The starting design was an antibody Fv against a DUF1659 domain-containing protein from Bacillota.

Target sequence: MKTVEKVKLKVSFTINDGEKNVNKSKTYSSINSSASDENLKKAGDAVLTLIEGNNKNVYRIEEAILD

Starting heavy (HC) and light (LC) chains: VH: QVQLVQSGAEVKKPGASVKLSCKASGFIFEMFEYSWVRQAPGQGLEWMGEILAIAGIANYAQKFQGRVTITADTSTSTAYMELSSLRSEDTAVYYCARIDRVRRRRRRVYVLFGFESWGQGTLVTVSS VL: DIQMTQSPSSLSASVGDKVTITCHASQGINGTLAWYQQKPGKAPKPLIYADDNLASGVPSRFSGGGSGADYTLTISSLQPEDFATYYCQQYDDATYTFGQGTKVEIK

Here is the predicted structure of the unmutated complex.
């Protein structure tokens, strides 16, 4: 059983400059702990839509107390 | 054409709050993120926070956490920033800026998160 | 948060001079660094994205470089319209941080 205390949304992606791959990310820390995975996925996808890259991922990051 | 038009100058007393607006036109508002950046007289640029408009998700600089609230109204294409418990040190020009997530230049090299379009700035003066 | 330190804080140079401004990050940047130009009474204007990509409409005399923790902005032949304050800015993850600015004055 857990009590979720913090939620973050993270997006990650890889950019290729023609020579090497560079991994990048962006994290949003002010997320309502009740936010659904579906809504966070939509938000993350909106951020990623205009990025030309690969290995695009959307993460929900939780800190939770284990009871 | 891309435009960000900010609300007019404000004069406030210490302890008050101010809420500034930034109305966007010339693009699809909810497809972007918007930052607020301030500049005290004779000083440099200071990032305050941002909002992802489509989801209403904000992210704040630690210095302003607890005093700043950034929101977006997609029906009016307007971003807002509210700063509470004003002090004389909050006297500054406040800018809104659209975060640009895409820029293509030749092969591959592209900008991920930069401030391409800026509003005209709003002077907030806090004096007793 | 990453701290960004620009050098010099100000400089004076003649038209035609080569000018170099540096930006040092308190730790290596995995993201990219951008440069902005600001003239008095105006909003900042983008110059360079992703370390060395010129923003739209920026003359080729501007160039960027660097990697890791150390970055440069170079103006190869200073022009009268380049009188301004220049800021570096990092955007690596969740944090946007500006350098303190470099004021360029034309002799």
């Amino acid at each position: 059983m857990k009590t979720v205390e913090k939620v973050k949304l993270k997006v990650s992606f890889t950019i290729n400059d023609g020579e090497k791959n560079v991994n990048k990310s962006k994290t949003y820390s002010s997320i309502n702990s009740s936010a659904s995975d579906e809504n966070l996925k939509k938000a993350g996808d909106a951020v990623l839509t205009l990025i030309e890259g690969n290995n695009k991922n959307v993460y929900r990051i939780e800190e939770a107390i284990l009871d | 054409q891309v435009q960000l038009v900010q609300s007019g100058a404000e004069v406030k007393k210490p302890g008050a709050s101010v809420k500034l607006s930034c109305k966007a036109s010339g693009f699809i508002f909810e497809m972007f993120e918007y930052s607020w950046v301030r500049q005290a007289p004779g000083q440099g640029l200071e990032w305050m926070g941002e909002i992802l408009a489509i989801a209403g998700i904000a992210n704040y600089a630690q210095k302003f956490q607890g005093r700043v609230t950034i929101t977006a109204d997609t029906s009016t294409s307007t971003a807002y920033m509210e700063l509470s418990s004003l002090r004389s040190e909050d006297t500054a020009v406040y800018y809104c800026a659209r975060i640009d997530r895409v820029r293509r230049r030749r092969r591959r090299v592209y900008v991920l998160f930069g401030f391409e379009s800026w509003g005209q700035g709003t002077l907030v003066t806090v004096s007793s | 948060d990453i701290q960004m330190t620009q050098s010099p804080s100000s400089l004076s140079a003649s038209v035609g001079d080569k000018v170099t401004i540096t930006c040092h990050a308190s730790q290596g940047i995995n993201g990219t660094l951008a440069w902005y130009q600001q003239k008095p009474g105006k909003a900042p204007k983008p110059l360079i994205y992703a370390d060395d990509n010129l923003a739209s409409g920026v003359p080729s005399r501007f160039s960027g470089g660097g990697s890791g923790a150390d970055y440069t902005l170079t103006i190869s032949s200073l022009q009268p319209e380049d009188f301004a304050t220049y800021y570096c800015q990092q955007y690596d993850d969740a944090t946007y941080t500006f350098g303190q600015g470099t004021k360029v004055e034309i002799k």

Numbering runs sequentially along each chain, and residues without HC or LC belong to the target. All structures were modelled, so read every binding effect as a prediction rather than a measurement.

The Fv sat across a target strand and helix. On the strand, K26 formed salt bridges with HC E33 and HC E50 and a hydrogen bond with LC Y96, while CDR-H2 covered Y28. HC L52 and HC F32 met helix residues V47 and L50, respectively.

## Trial 1: CDR-L3

With LC D93E, predicted binding stayed level. The aspartate had hydrogen-bonded to S25 and T27, whereas the longer glutamate made only a backbone hydrogen bond with T27. The starting design remained the current lead.

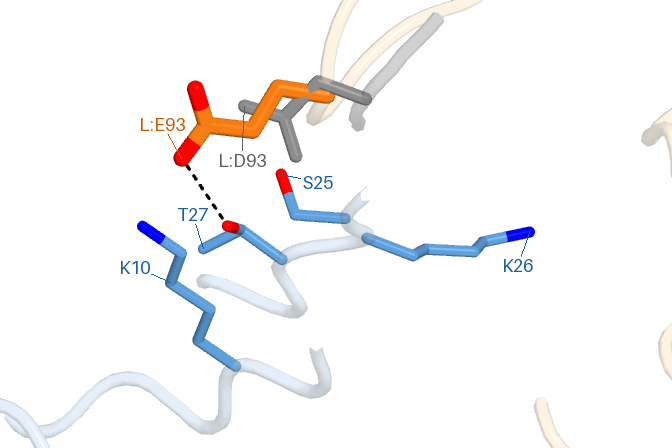
LC D93E near target S25, K26 and T27, with the old side chain gray, the new one orange and target residues blue. Dashes in these pictures mark polar contacts in a single prediction; the description keeps to bonds found in a majority of the models.

## Trial 2: CDR-L3

Making LC A94E would probably improve binding. Alanine had only grazed T27. Glutamate rested against it, formed a salt bridge with K8 and hydrogen-bonded to S29, suggesting that its reach and charge suited this polar patch. It was carried forward.

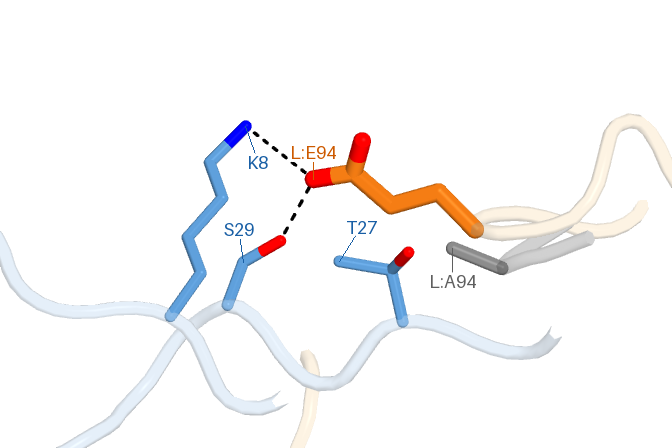
LC A94E with target K8, T27 and S29.

## Trial 3: CDR-H1 and CDR-H2

For HC E33H/I57L, the computed verdict was improvement. Histidine kept the hydrogen bond to Y28 but gave up the K26 salt bridge. Leucine stayed against Y28 and traded I31 for L9 and A43, perhaps fitting better between strand and helix. Neither mutation was tested alone, and both joined the current lead.

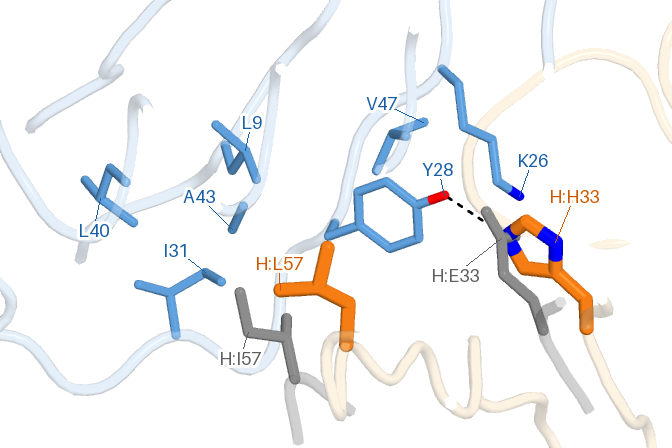
HC E33H/I57L with target L9, K26, Y28, I31 and A43.

## Trial 4: CDR-L1

Given LC T32D, modelled binding held steady. A glancing contact with K24 became a salt bridge, possibly offset by the cost of stripping water from the charges. The mutation was not kept.

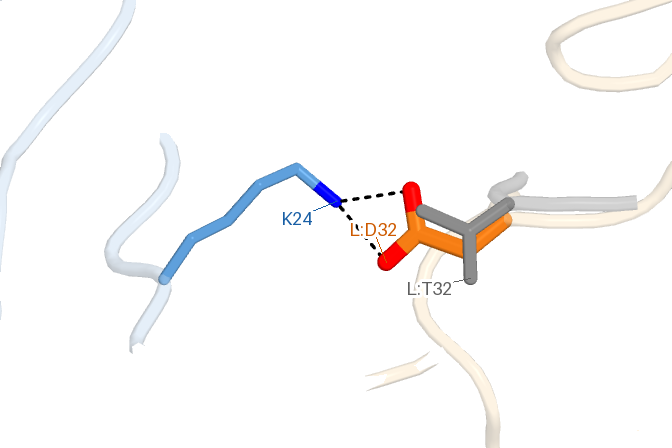
LC T32D beside target K24.

## Trial 5: CDR-H1, CDR-L1 and CDR-L3

Combining HC M31R with LC N30D/D92Y would probably compromise binding severely. Arginine lay against L50 as methionine had, but neither new LC residue held the target. LC D92's backbone hydrogen bond to K24 disappeared, as did LC D93's contacts with S25 and K26, suggesting a loosened grip on the strand. The current lead stood.

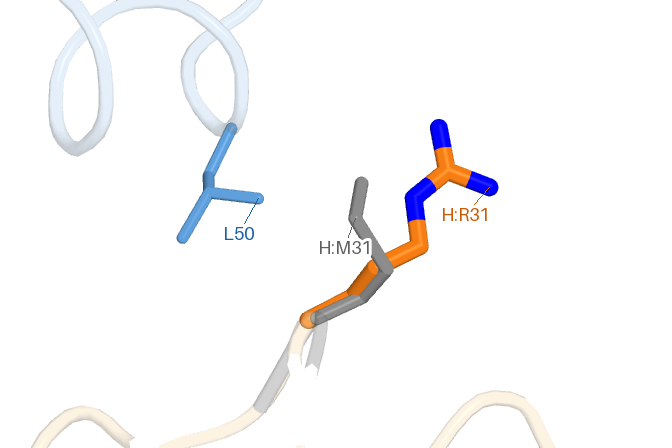
HC M31R beside target L50.

## Trial 6: CDR-H3

For HC R101T/R108N, the prediction was no change in binding. Threonine lost arginine's hydrogen bond to the L50 backbone, while HC position 108 went from brushing D17 and G18 to brushing N16. Neither arginine seemed essential, but both stayed.

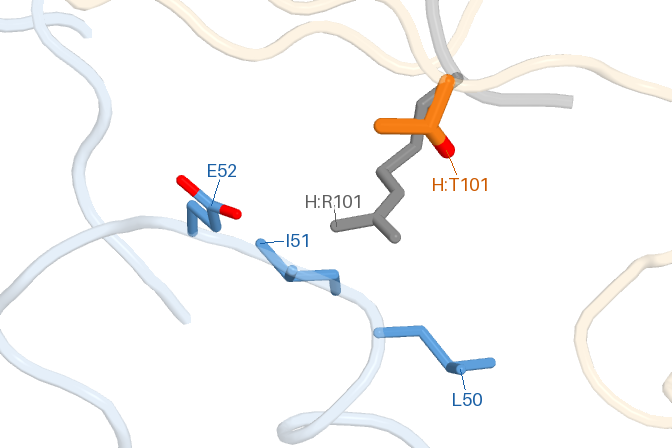
HC R101T with target L50, I51 and E52.

## Trial 7: CDR-L3

With LC D93T/E94H/Y96W, predicted binding dropped sharply, and the variant was discarded. It could not be placed reliably, so its contacts were unknown. Removing the acids and enlarging the tyrosine plausibly disrupted the polar network with K8, S25, K26, T27 and S29.

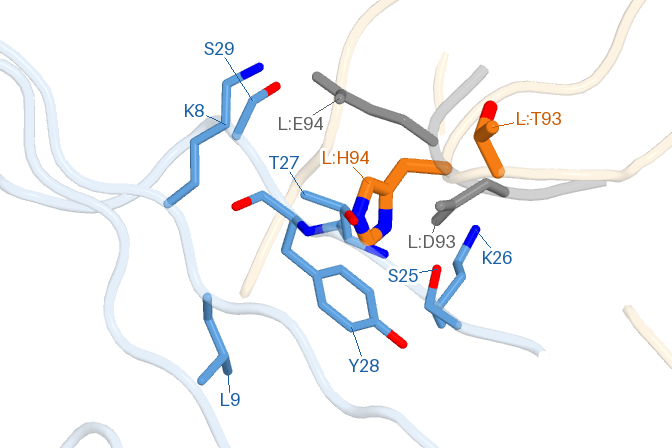
LC D93T/E94H laid onto the earlier design's pose, with target K8, S25, T27 and S29.

## Trial 8: CDR-H2 and CDR-L3

HC L57Y with LC E94Q would probably weaken binding greatly. No trustworthy pose emerged. Tyrosine may have crowded leucine's site among L9, Y28 and A43, and neutral glutamine could not retain the K8 salt bridge. Neither was kept.

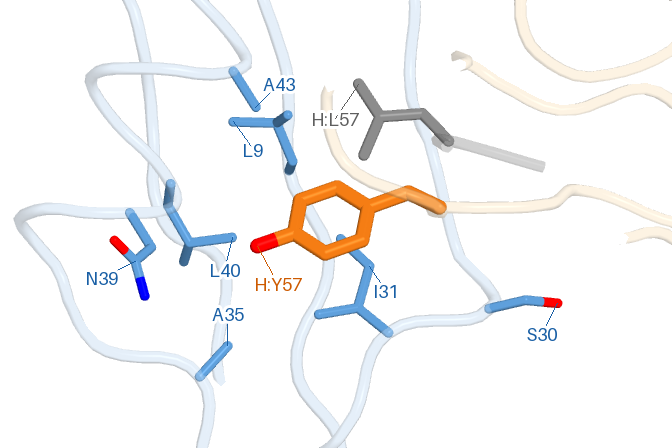
HC L57Y with target L9, I31, L40 and A43.

## Trial 9: CDR-H2 and CDR-L3

For HC E50S with LC Y96K, the computed verdict was severe impairment, with no dependable binding geometry. Both original residues had held K26, so removing an acid and adding a positive charge probably made that lysine unwelcome. The current lead was unchanged.

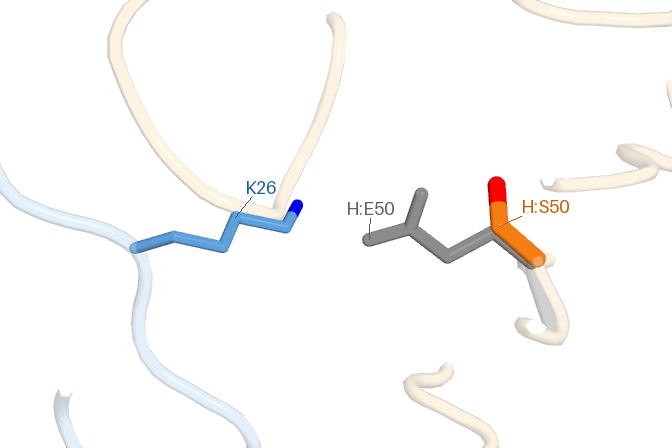
HC E50S laid onto the earlier design's pose, beside target K26.

## Trial 10: CDR-H1, CDR-H2 and CDR-H3

Given HC M31R/A58K/R108G, predicted binding rose, and this became the current lead. HC R31 still lay against L50, and HC K58 kept the backbone hydrogen bond with S30. Glycine gave up faint contacts with D17 and G18, while neighbouring HC V109 settled against N16. Added loop flexibility may have helped, but these small shifts did not single out a cause.

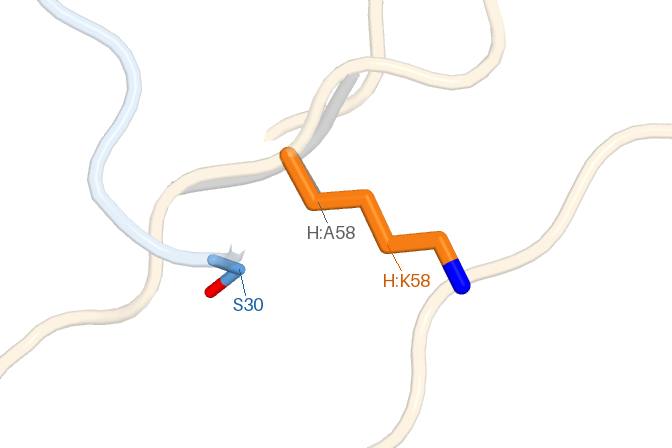
HC A58K beside target S30.

## Trial 11: CDR-H2 and CDR-H3

Making HC L57W/N59Q/R101K would probably damage binding badly. The variant had no convincing placement and was dropped. Tryptophan may have overfilled the site by L9 and A43, glutamine may have overshot asparagine's hydrogen bonds to T27 and S29, or lysine may have missed arginine's bond to the L50 backbone.

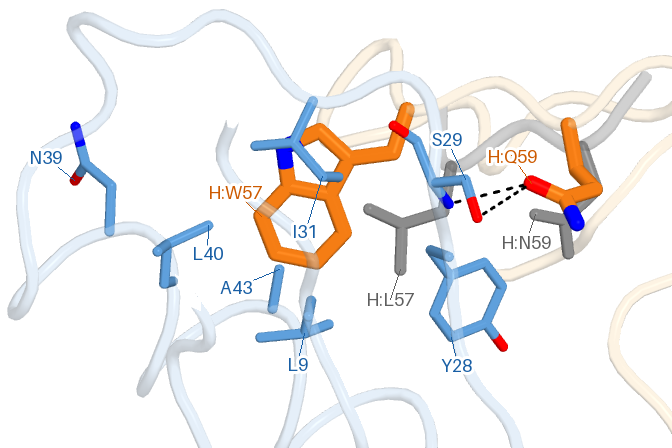
HC L57W/N59Q with target L9, Y28, S29 and A43.

## Trial 12: CDR-L3

For LC D93E, now on the current lead, the prediction was again no change. Glutamate bonded to S25 and T27 but lacked aspartate's K26 contacts. LC Y91 replaced LC Y96 in hydrogen-bonding to K26, perhaps compensating. Aspartate stayed.

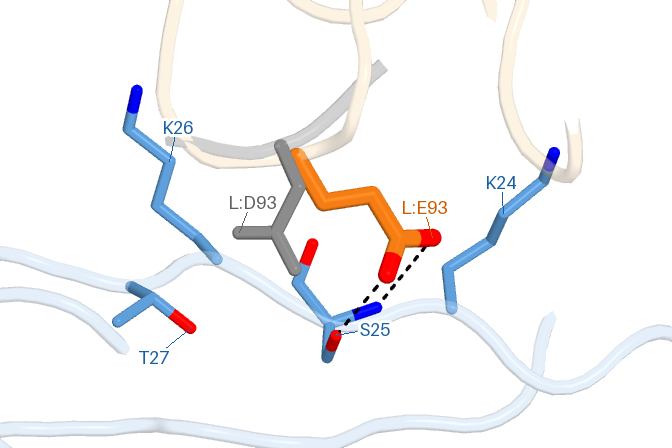
LC D93E with target K24, S25, K26 and T27.

## Trial 13: CDR-H3

With HC Y110F, modelled binding stayed level. Either ring rested against E52, so the hydroxyl appeared dispensable. The current lead kept tyrosine.

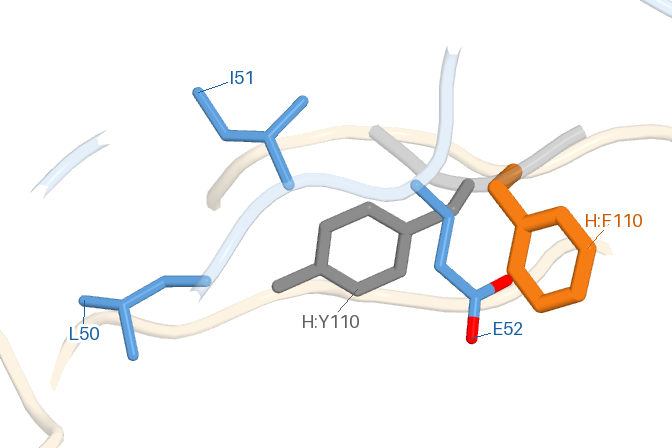
HC Y110F with target L50, I51 and E52.

## Trial 14: CDR-H3

HC R107G/F113W would probably leave binding untouched. Glycine lost arginine's contact with D17, while tryptophan reached K26, which phenylalanine no longer touched steadily. The effects may have cancelled or both been small. Neither mutation was retained.

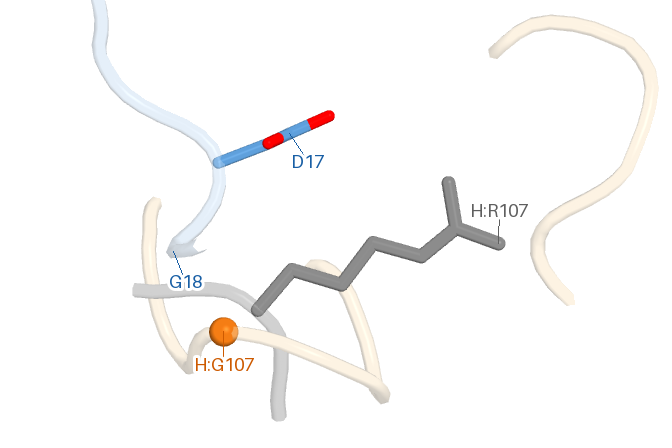
HC R107G with target D17 and G18.

## Trial 15: CDR-H2

For HC N59I, the computed verdict was severe impairment, and no reliable complex emerged. Asparagine had lain against Y28 and hydrogen-bonded to the T27 and S29 backbones and the S29 side chain. Isoleucine's branched, nonpolar side chain cannot make those bonds, which likely explained the loss. Asparagine stayed.

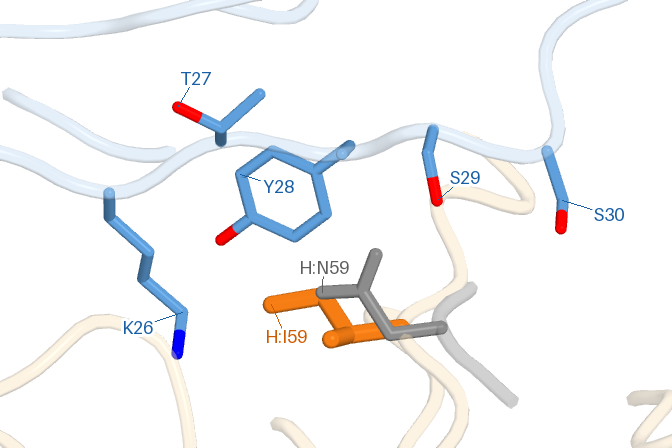
HC N59I with target T27, Y28 and S29.

## Trial 16: CDR-H2 and CDR-H3

Given HC K58D/G108R, predicted binding dropped. Aspartate lost the backbone hydrogen bond with S30, the restored arginine only skimmed N16 and D17, and HC V109 left N16. Either loop could have been responsible, and the current lead stood.

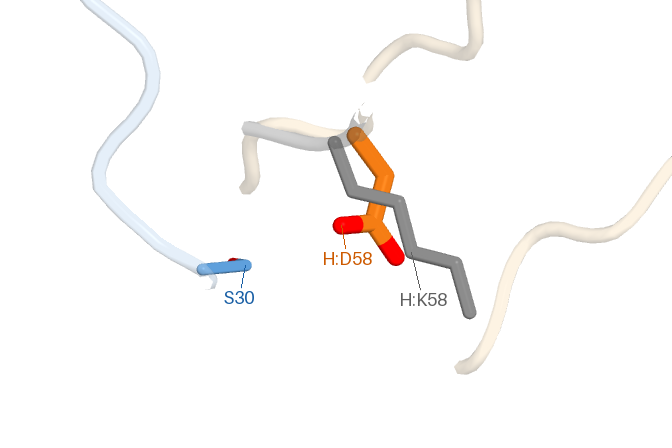
HC K58D beside target S30.

## Trial 17: CDR-H2 and CDR-L3

HC L57I with LC Y96N would probably compromise binding heavily. Isoleucine kept leucine's partners and added I31, but the short asparagine lost tyrosine's bond to K26. HC R31 and HC L52 also came off L50, suggesting a wider disturbance. The pair was rejected.

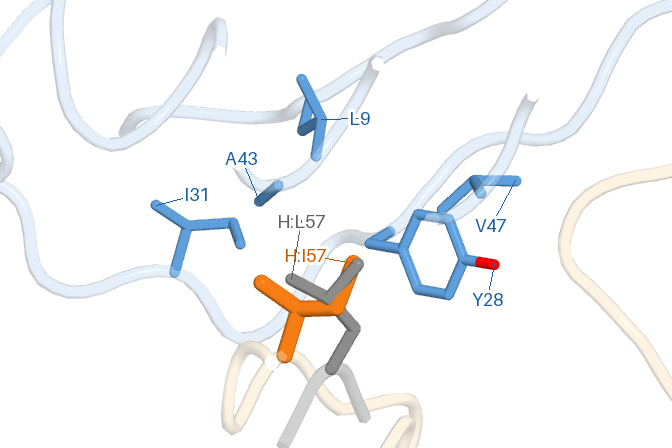
HC L57I with target L9, Y28, I31 and A43.

## The resulting design

The best design came from trial 10 and carried HC M31R/E33H/I57L/A58K/R108G with LC A94E. It was predicted to bind far better than the start, with moderate confidence in its interface.

Final sequences: VH: QVQLVQSGAEVKKPGASVKLSCKASGFIFERFHYSWVRQAPGQGLEWMGEILAIAGLKNYAQKFQGRVTITADTSTSTAYMELSSLRSEDTAVYYCARIDRVRRRRRGVYVLFGFESWGQGTLVTVSS VL: DIQMTQSPSSLSASVGDKVTITCHASQGINGTLAWYQQKPGKAPKPLIYADDNLASGVPSRFSGGGSGADYTLTISSLQPEDFATYYCQQYDDETYTFGQGTKVEIK

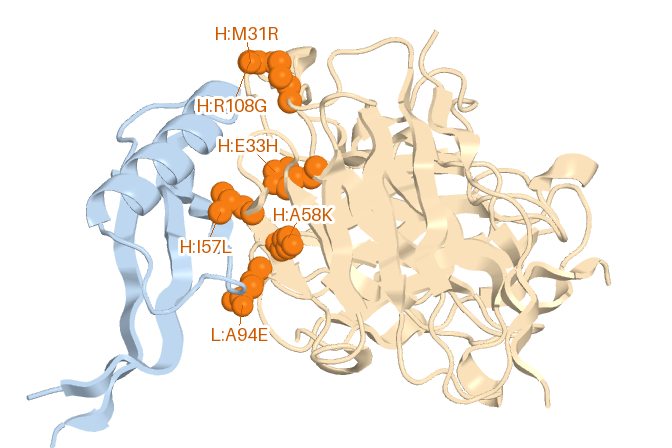
The whole final complex, with the target pale blue, the binder pale orange and side chains changed from the start as orange spheres.

## What this target wants

The predictions favored polar partners along the target's K24 to S30 stretch. The clearest evidence, from single mutations, supported asparagine at HC 59 for T27 and S29, and glutamate at LC 94 for K8 and S29. Combined mutations suggested keeping HC E50 and LC Y96 around K26, LC D92 near K24, and the backbone bond from HC 58 to S30. LC 93 accepted either acid.

Between strand and helix, the favored combination put a medium-sized hydrophobe, HC L57, against L9, Y28 and A43, with HC H33 bonding to Y28 and HC L52 covering V47 and L50. CDR-H3 tolerated several substitutions.

The predictions argued against isoleucine at HC 59 and, less certainly because the mutations came in groups, against bulky aromatics at HC 57, removing the CDR-L3 acids, or replacing LC Y96.